The target is gamma-glutamylcyclotransferase from the Bacteroidota/Chlorobiota group.

Target sequence: MTPDLLFVYGSLRPADGHPMGRWLHTHARLLGPARTRGRLYDLGAYPGLIPAPDADREAAWVHGEVFRLPDPDRLLPRLDAYEGCGPQDHPPYLFERHPQPVVLADGARVTAWVYRYNRPVAGAPLIPSGDWLDRR

Starting nanobody (both chains are numbered sequentially): DVQLQASGGGSVQAGGSLRLSCVASQNILSFRTVGWYRQVPGSQRERVALIILGNPLYAGSVEGRFTISRDNAKNSIYLQMNNLKPEDSAVYYCRAVDVDEYWGQGTQVTVSS

Structure prediction before any mutation:
Amino acid sequence: MTPDLLFVYGSLRPADGHPMGRWLHTHARLLGPARTRGRLYDLGAYPGLIPAPDADREAAWVHGEVFRLPDPDRLLPRLDAYEGCGPQDHPPYLFERHPQPVVLADGARVTAWVYRYNRPVAGAPLIPSGDWLDRR
Amino acid sequence: DVQLQASGGGSVQAGGSLRLSCVASQNILSFRTVGWYRQVPGSQRERVALIILGNPLYAGSVEGRFTISRDNAKNSIYLQMNNLKPEDSAVYYCRAVDVDEYWGQGTQVTVSS
């Protein structure tokens, strides 16, 4: 099954203000706040999401928003190019897109695309809040 | 609209070096990705080297021989190509990506045996 939802946790979030996030908001429908299982790392100027094992007793959550993509076949290639894993790219990738469970603000469980960080995080600080916009 | 001007190509003997330059018409400091690609006629463009969020990544075939760099004050991207091989012969294109994707016009590199 190919999701038509995208979970964003970094520069693509509406409150971040990056022009690509504004482009996404123009071309896709914001469904609202969401969270997904993972660990969020501070990589300097940007965050990286690493998925957490399902068996992790101390559940780690990454906070962000979900967009519905009305035309994923048109929008995803451009988002992939922005993230460095598009049609013109090949391994190694800094970010790579994967489907993953996401919980919406109303508790609904959906599957959304997530750009996971694809490089080692050794030495990078964990963001305890799981929220790039609240990383203090 | 960003325009990219690539230069520095030419002919060189195997084992030689070339330095490619790409000058942007405006500030590219905020661009998420800048890079160099190459294309041999009849093939798709392939990634040679890029800097994404400050991280250089290289194609395996050029790692250790090529170095990508940028000079934000000059709005320029460079590719230092050392120990060139005939299989490095191609048209080289610079690329910059943020909201939109921009390509230079290309510069020919020819490496003779």

All structures and binding outcomes described here are computed, not measured.

## Round 1

Grafting I52V+V99G onto the starting nanobody, the initial reference, is predicted to loosen its grip greatly. In the reference, Ile52 of CDR2 rests against target Leu94, while Val99 of CDR3 lies against target Pro19, Met20 and Trp23 and hydrogen-bonds through its backbone to Arg78. The variant cannot be placed reliably. Both mutations remove nonpolar surface, a plausible cause.

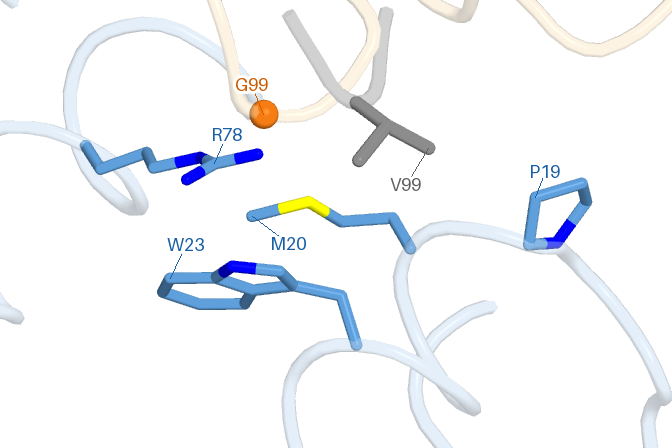
V99G with target Pro19, Met20, Trp23 and Arg78; close-ups show the old side chain in gray, the new one in orange and target residues in blue. Dashes in these pictures mark polar contacts in a single prediction; the discussion ignores those that don't recur across predictions.

## Round 2

In the R32W+L53V variant, predicted recognition is far poorer than in the reference. Arg32 of CDR1 hydrogen-bonds to target Ser11 and Tyr82, lies against Tyr82 and forms a salt bridge with Glu83. Leu53 of CDR2 contacts target Tyr46 and Leu94. No dependable binding mode emerges, perhaps because tryptophan lacks arginine's charge and valine lacks leucine's reach.

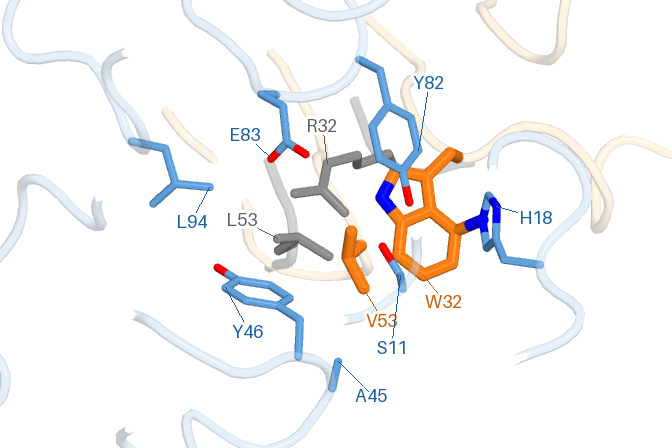
R32W+L53V with nearby target residues, including Tyr46, Tyr82, Glu83 and Leu94.

## Round 3

With R32T+D98E engineered into the reference, the target is expected to find it a much looser partner. Asp98 of CDR3 only grazes target His18, Met20 and Tyr82, and the variant's position is uncertain. Replacing Arg32 is the likelier cause, since threonine is short and neutral, whereas D98E keeps its charge.

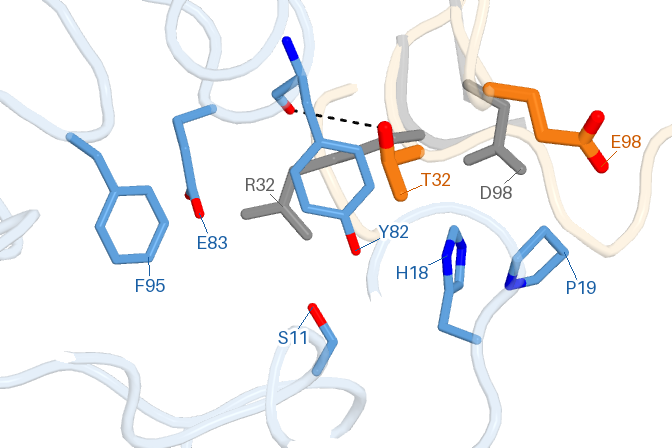
R32T+D98E with target residues including Ser11, His18, Tyr82 and Glu83.

## Round 4

Adding I52K+A59S to the reference greatly weakens its modelled grip. Lys52 keeps isoleucine's contact with target Leu94, reaches Tyr46 and Phe95, and forms a salt bridge with Glu83. Binder position 59 makes no lasting contact in either form. Binder Thr33 gains a hydrogen bond to the target's Tyr82 backbone, but Arg32 loses its own. Binder Arg47 also loses its bond to the target's Pro91 backbone, and Leu53 leaves target Leu94. The new ion pair apparently does not repay these disruptions.

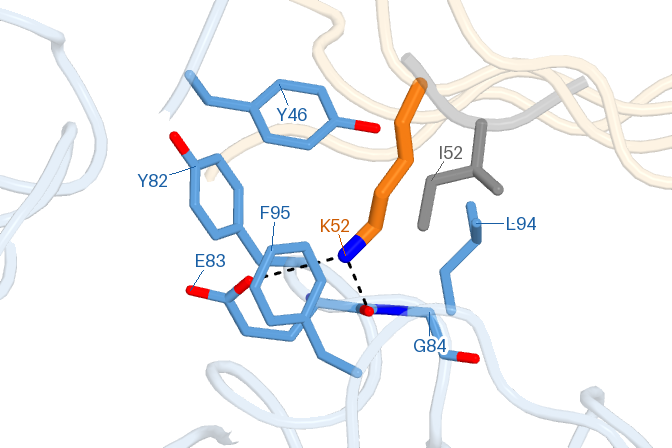
I52K with target residues including Tyr46, Glu83, Leu94 and Phe95.

## Round 5

The N55D+D100A variant is predicted to recognize the target far less well than the reference. Asn55 of CDR2 hydrogen-bonds to target Tyr46 and touches Leu94, and Asp100 of CDR3 forms a salt bridge with target Arg78. The variant has no reliable placement. Putting a charge beside Leu94 or removing Arg78's polar partner could each be responsible.

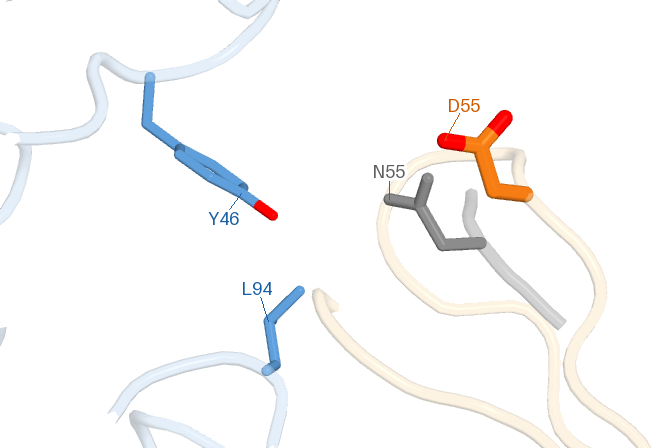
N55D with target Tyr46 and Leu94.

## Round 6

If R32F+Y58I is introduced, the target is predicted to find a far looser partner than the reference. Tyr58 of CDR2 only brushes target Pro92, whereas phenylalanine at binder position 32 can supply neither arginine's side-chain hydrogen bonds nor its salt bridge. The binding mode is again unresolved. Arg32 is the common loss in rounds 2, 3 and 6, which implicates it without isolating it.

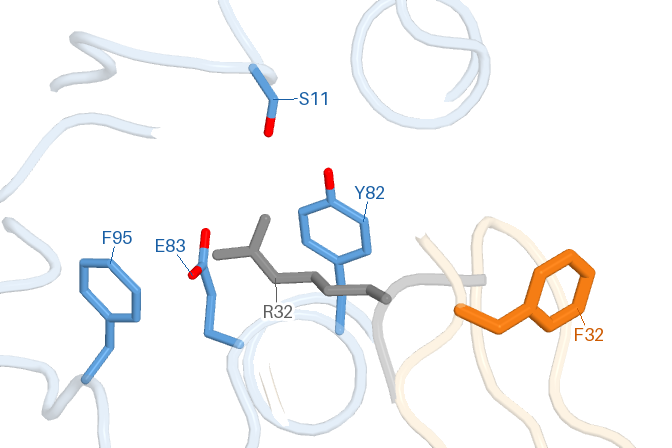
R32F, laid onto the reference pose, with target Ser11, Tyr82, Glu83 and Phe95.

## Round 7

Grafting L53M+R95Y onto the reference is expected to loosen its grip sharply. Methionine replaces the branched leucine beside target Tyr46 and Leu94 with a more flexible chain. Tyrosine cannot reproduce the salt bridge from Arg95 of CDR3 to target Asp89. Either may contribute, but the modelled complex is too uncertain to tell.

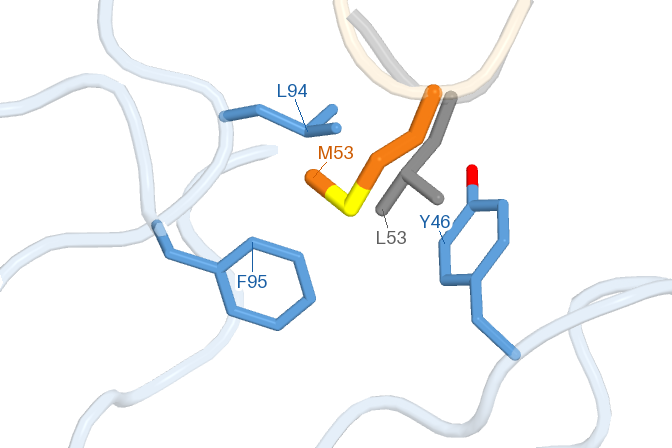
L53M, laid onto the reference pose, with target Tyr46, Leu94 and Phe95.

## Round 8

In the R95Q+D98Y variant, computed recognition falls far below that of the reference, and no convincing complex forms. Glutamine is polar but cannot pair ionically with target Asp89 as the binder's Arg95 does. Tyrosine may also crowd target His18, Met20 and Tyr82, which the binder's Asp98 only skims.

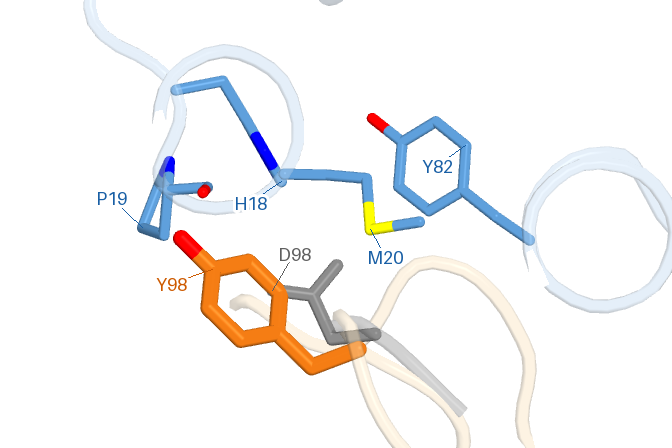
D98Y, laid onto the reference pose, with target His18, Pro19, Met20 and Tyr82.

## Round 9

Engineering L53Y+V99Y into the reference gives the target a much looser predicted partner. Tyr53 retains leucine's contacts, touches target Phe95 and hydrogen-bonds to Ser11 and Glu83, both partners of the binder's Arg32. Arg32 loses its Glu83 salt bridge and Tyr82 backbone bond and engages target His18, suggesting competition for the site.

Of valine's contacts, Tyr99 keeps only target Trp23. As in round 4, binder Thr33 bonds to the target's Tyr82 backbone and binder Arg47 releases Pro91. The larger rings appear to disturb more than they add.

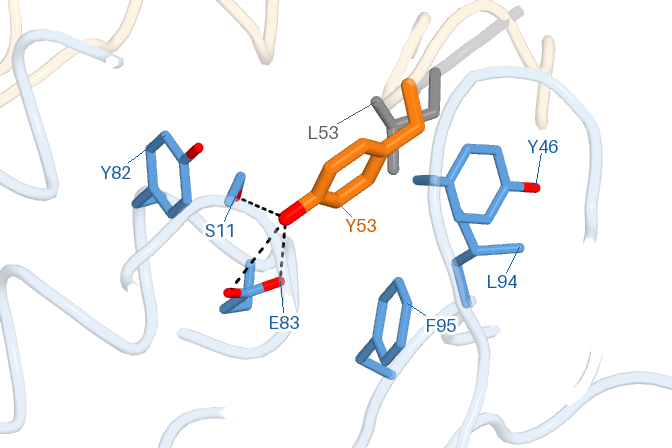
L53Y with target residues including Ser11, Tyr46, Glu83 and Leu94.

## Round 10

Placing L50Y+R95I on the reference severely weakens its predicted grip. Leu50 of CDR2 lies at the fringe of target Asp89, the salt-bridge partner of binder Arg95. No trustworthy arrangement is found for the variant. Added bulk may matter, but loss of the positive charge is the feature shared with rounds 7 and 8.

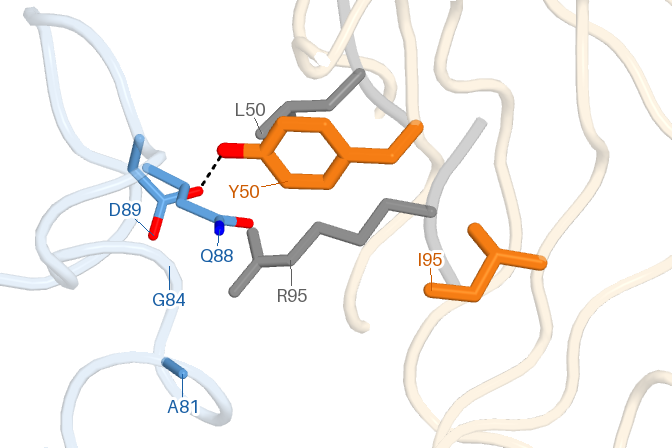
L50Y+R95I with target Ala81, Gly84, Gln88 and Asp89.

## Round 11

For V99W+E101Y, modelled recognition is much poorer than in the reference. Glu101 of CDR3 has only a glancing contact with target Gln88, while Val99 sits against the helical Pro19, Met20 and Trp23. The variant's placement is unresolved. Tryptophan may be too large for this patch, consistent with the contacts lost by Tyr99.

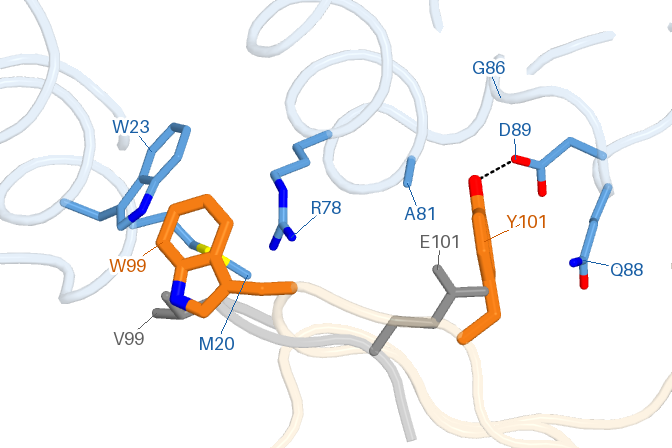
V99W+E101Y with target residues including Met20, Trp23, Arg78 and Gln88.

## Round 12

If Y58R+V99I is built in, the target is expected to find a far looser partner than the reference. Isoleucine adds just one carbon at the target's Pro19, Met20 and Trp23 patch, and binder Tyr58 scarcely meets target Pro92. These contacts do not explain why the variant lacks a reliable binding mode.

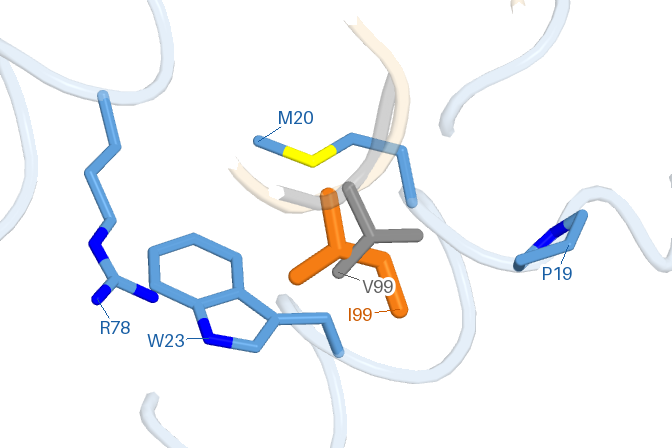
V99I with target Pro19, Met20, Trp23 and Arg78.

## Round 13

Grafting L29S+D100N onto the reference improves its predicted grip, and this variant becomes the reference. Neither leucine nor serine at CDR1 position 29 steadily contacts the target. Asn100 replaces aspartate's salt bridge to target Arg78 with a hydrogen bond, so a neutral polar group appears sufficient. Framework Arg47 also gains a backbone-to-backbone hydrogen bond with target Gln88. The benefit cannot be assigned to either mutation alone.

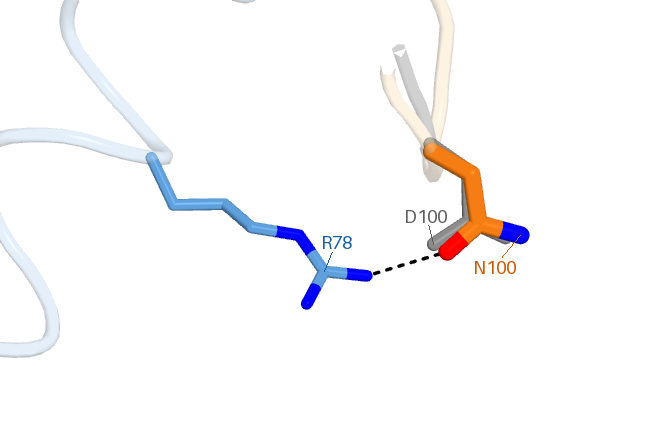
D100N with target Arg78.

## Round 14

In the V34I+D98E variant, predicted recognition is improved over the new reference, and both mutations are carried forward. CDR1 position 34 makes no persistent target contact before or after. Glu98, one methylene longer than aspartate, turns a marginal contact with target His18 into a hydrogen bond. That reach may explain the gain, though an indirect effect of Ile34 remains possible. The result also points to R32T as the problem in round 3, albeit in a different background.

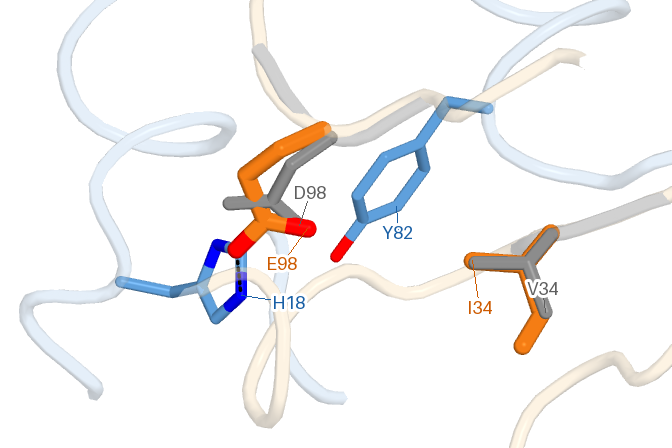
V34I+D98E with target His18 and Tyr82.

## Round 15

With L53V+L57F engineered into the reference, the target is predicted to find it a much looser partner, so the reference stands. Val53 keeps target Tyr46 but loses Leu94. Leu57 of CDR2 lies along target Pro92, Tyr93 and Leu94, whereas Phe57 retains only Leu94 and reaches Arg119.

Binder Ser30 gains contacts with target His18 and Pro19, and Glu98 with Pro19. However, binder Arg32 loses a hydrogen bond to target Tyr82, and framework Tyr37 no longer rests against target Gln88 and Asp89. These scattered changes suggest that reshaping CDR2 shifts the whole binder.

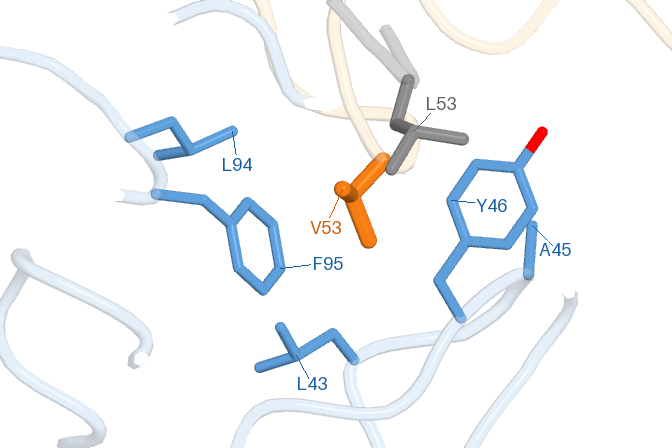
L53V with target residues including Tyr46, Leu94 and Phe95.

## Final design and target preferences

The best design, from round 14, carries L29S+V34I+D98E+D100N. It is predicted to bind far better than the starting nanobody, with a confidently modelled interface.

Final sequence: DVQLQASGGGSVQAGGSLRLSCVASQNISSFRTIGWYRQVPGSQRERVALIILGNPLYAGSVEGRFTISRDNAKNSIYLQMNNLKPEDSAVYYCRAVEVNEYWGQGTQVTVSS

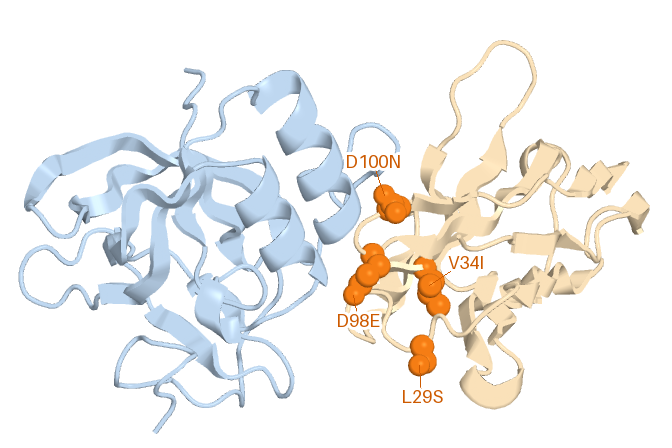
The final complex, with the target in pale blue, the binder in pale orange and side chains that differ from the start as orange spheres.

Because every round pairs mutations, preferences at single positions are inferences. The predictions favor arginine at binder position 32, facing target Ser11, Tyr82 and Glu83, and at position 95, facing Asp89. They also favor moderately sized aliphatic side chains: Val99 against the target's Pro19, Met20 and Trp23, and Ile52, Leu53 and Leu57 around target Leu94. At the polar contacts, they favor Asn55 for target Tyr46, Glu98 for His18 and Asn100 for Arg78.

The binder's framework Tyr37, Glu46, Arg47 and Trp103 engage the target loop from Gln88 to Pro92, and its Val97 touches target Ala81. These positions remain untested.

The predictions argue against replacing Arg32 or Arg95, shrinking the aliphatic contacts, or exchanging them for aromatic or charged groups. They favor modest polar adjustments in CDR3 that leave the existing contacts in place.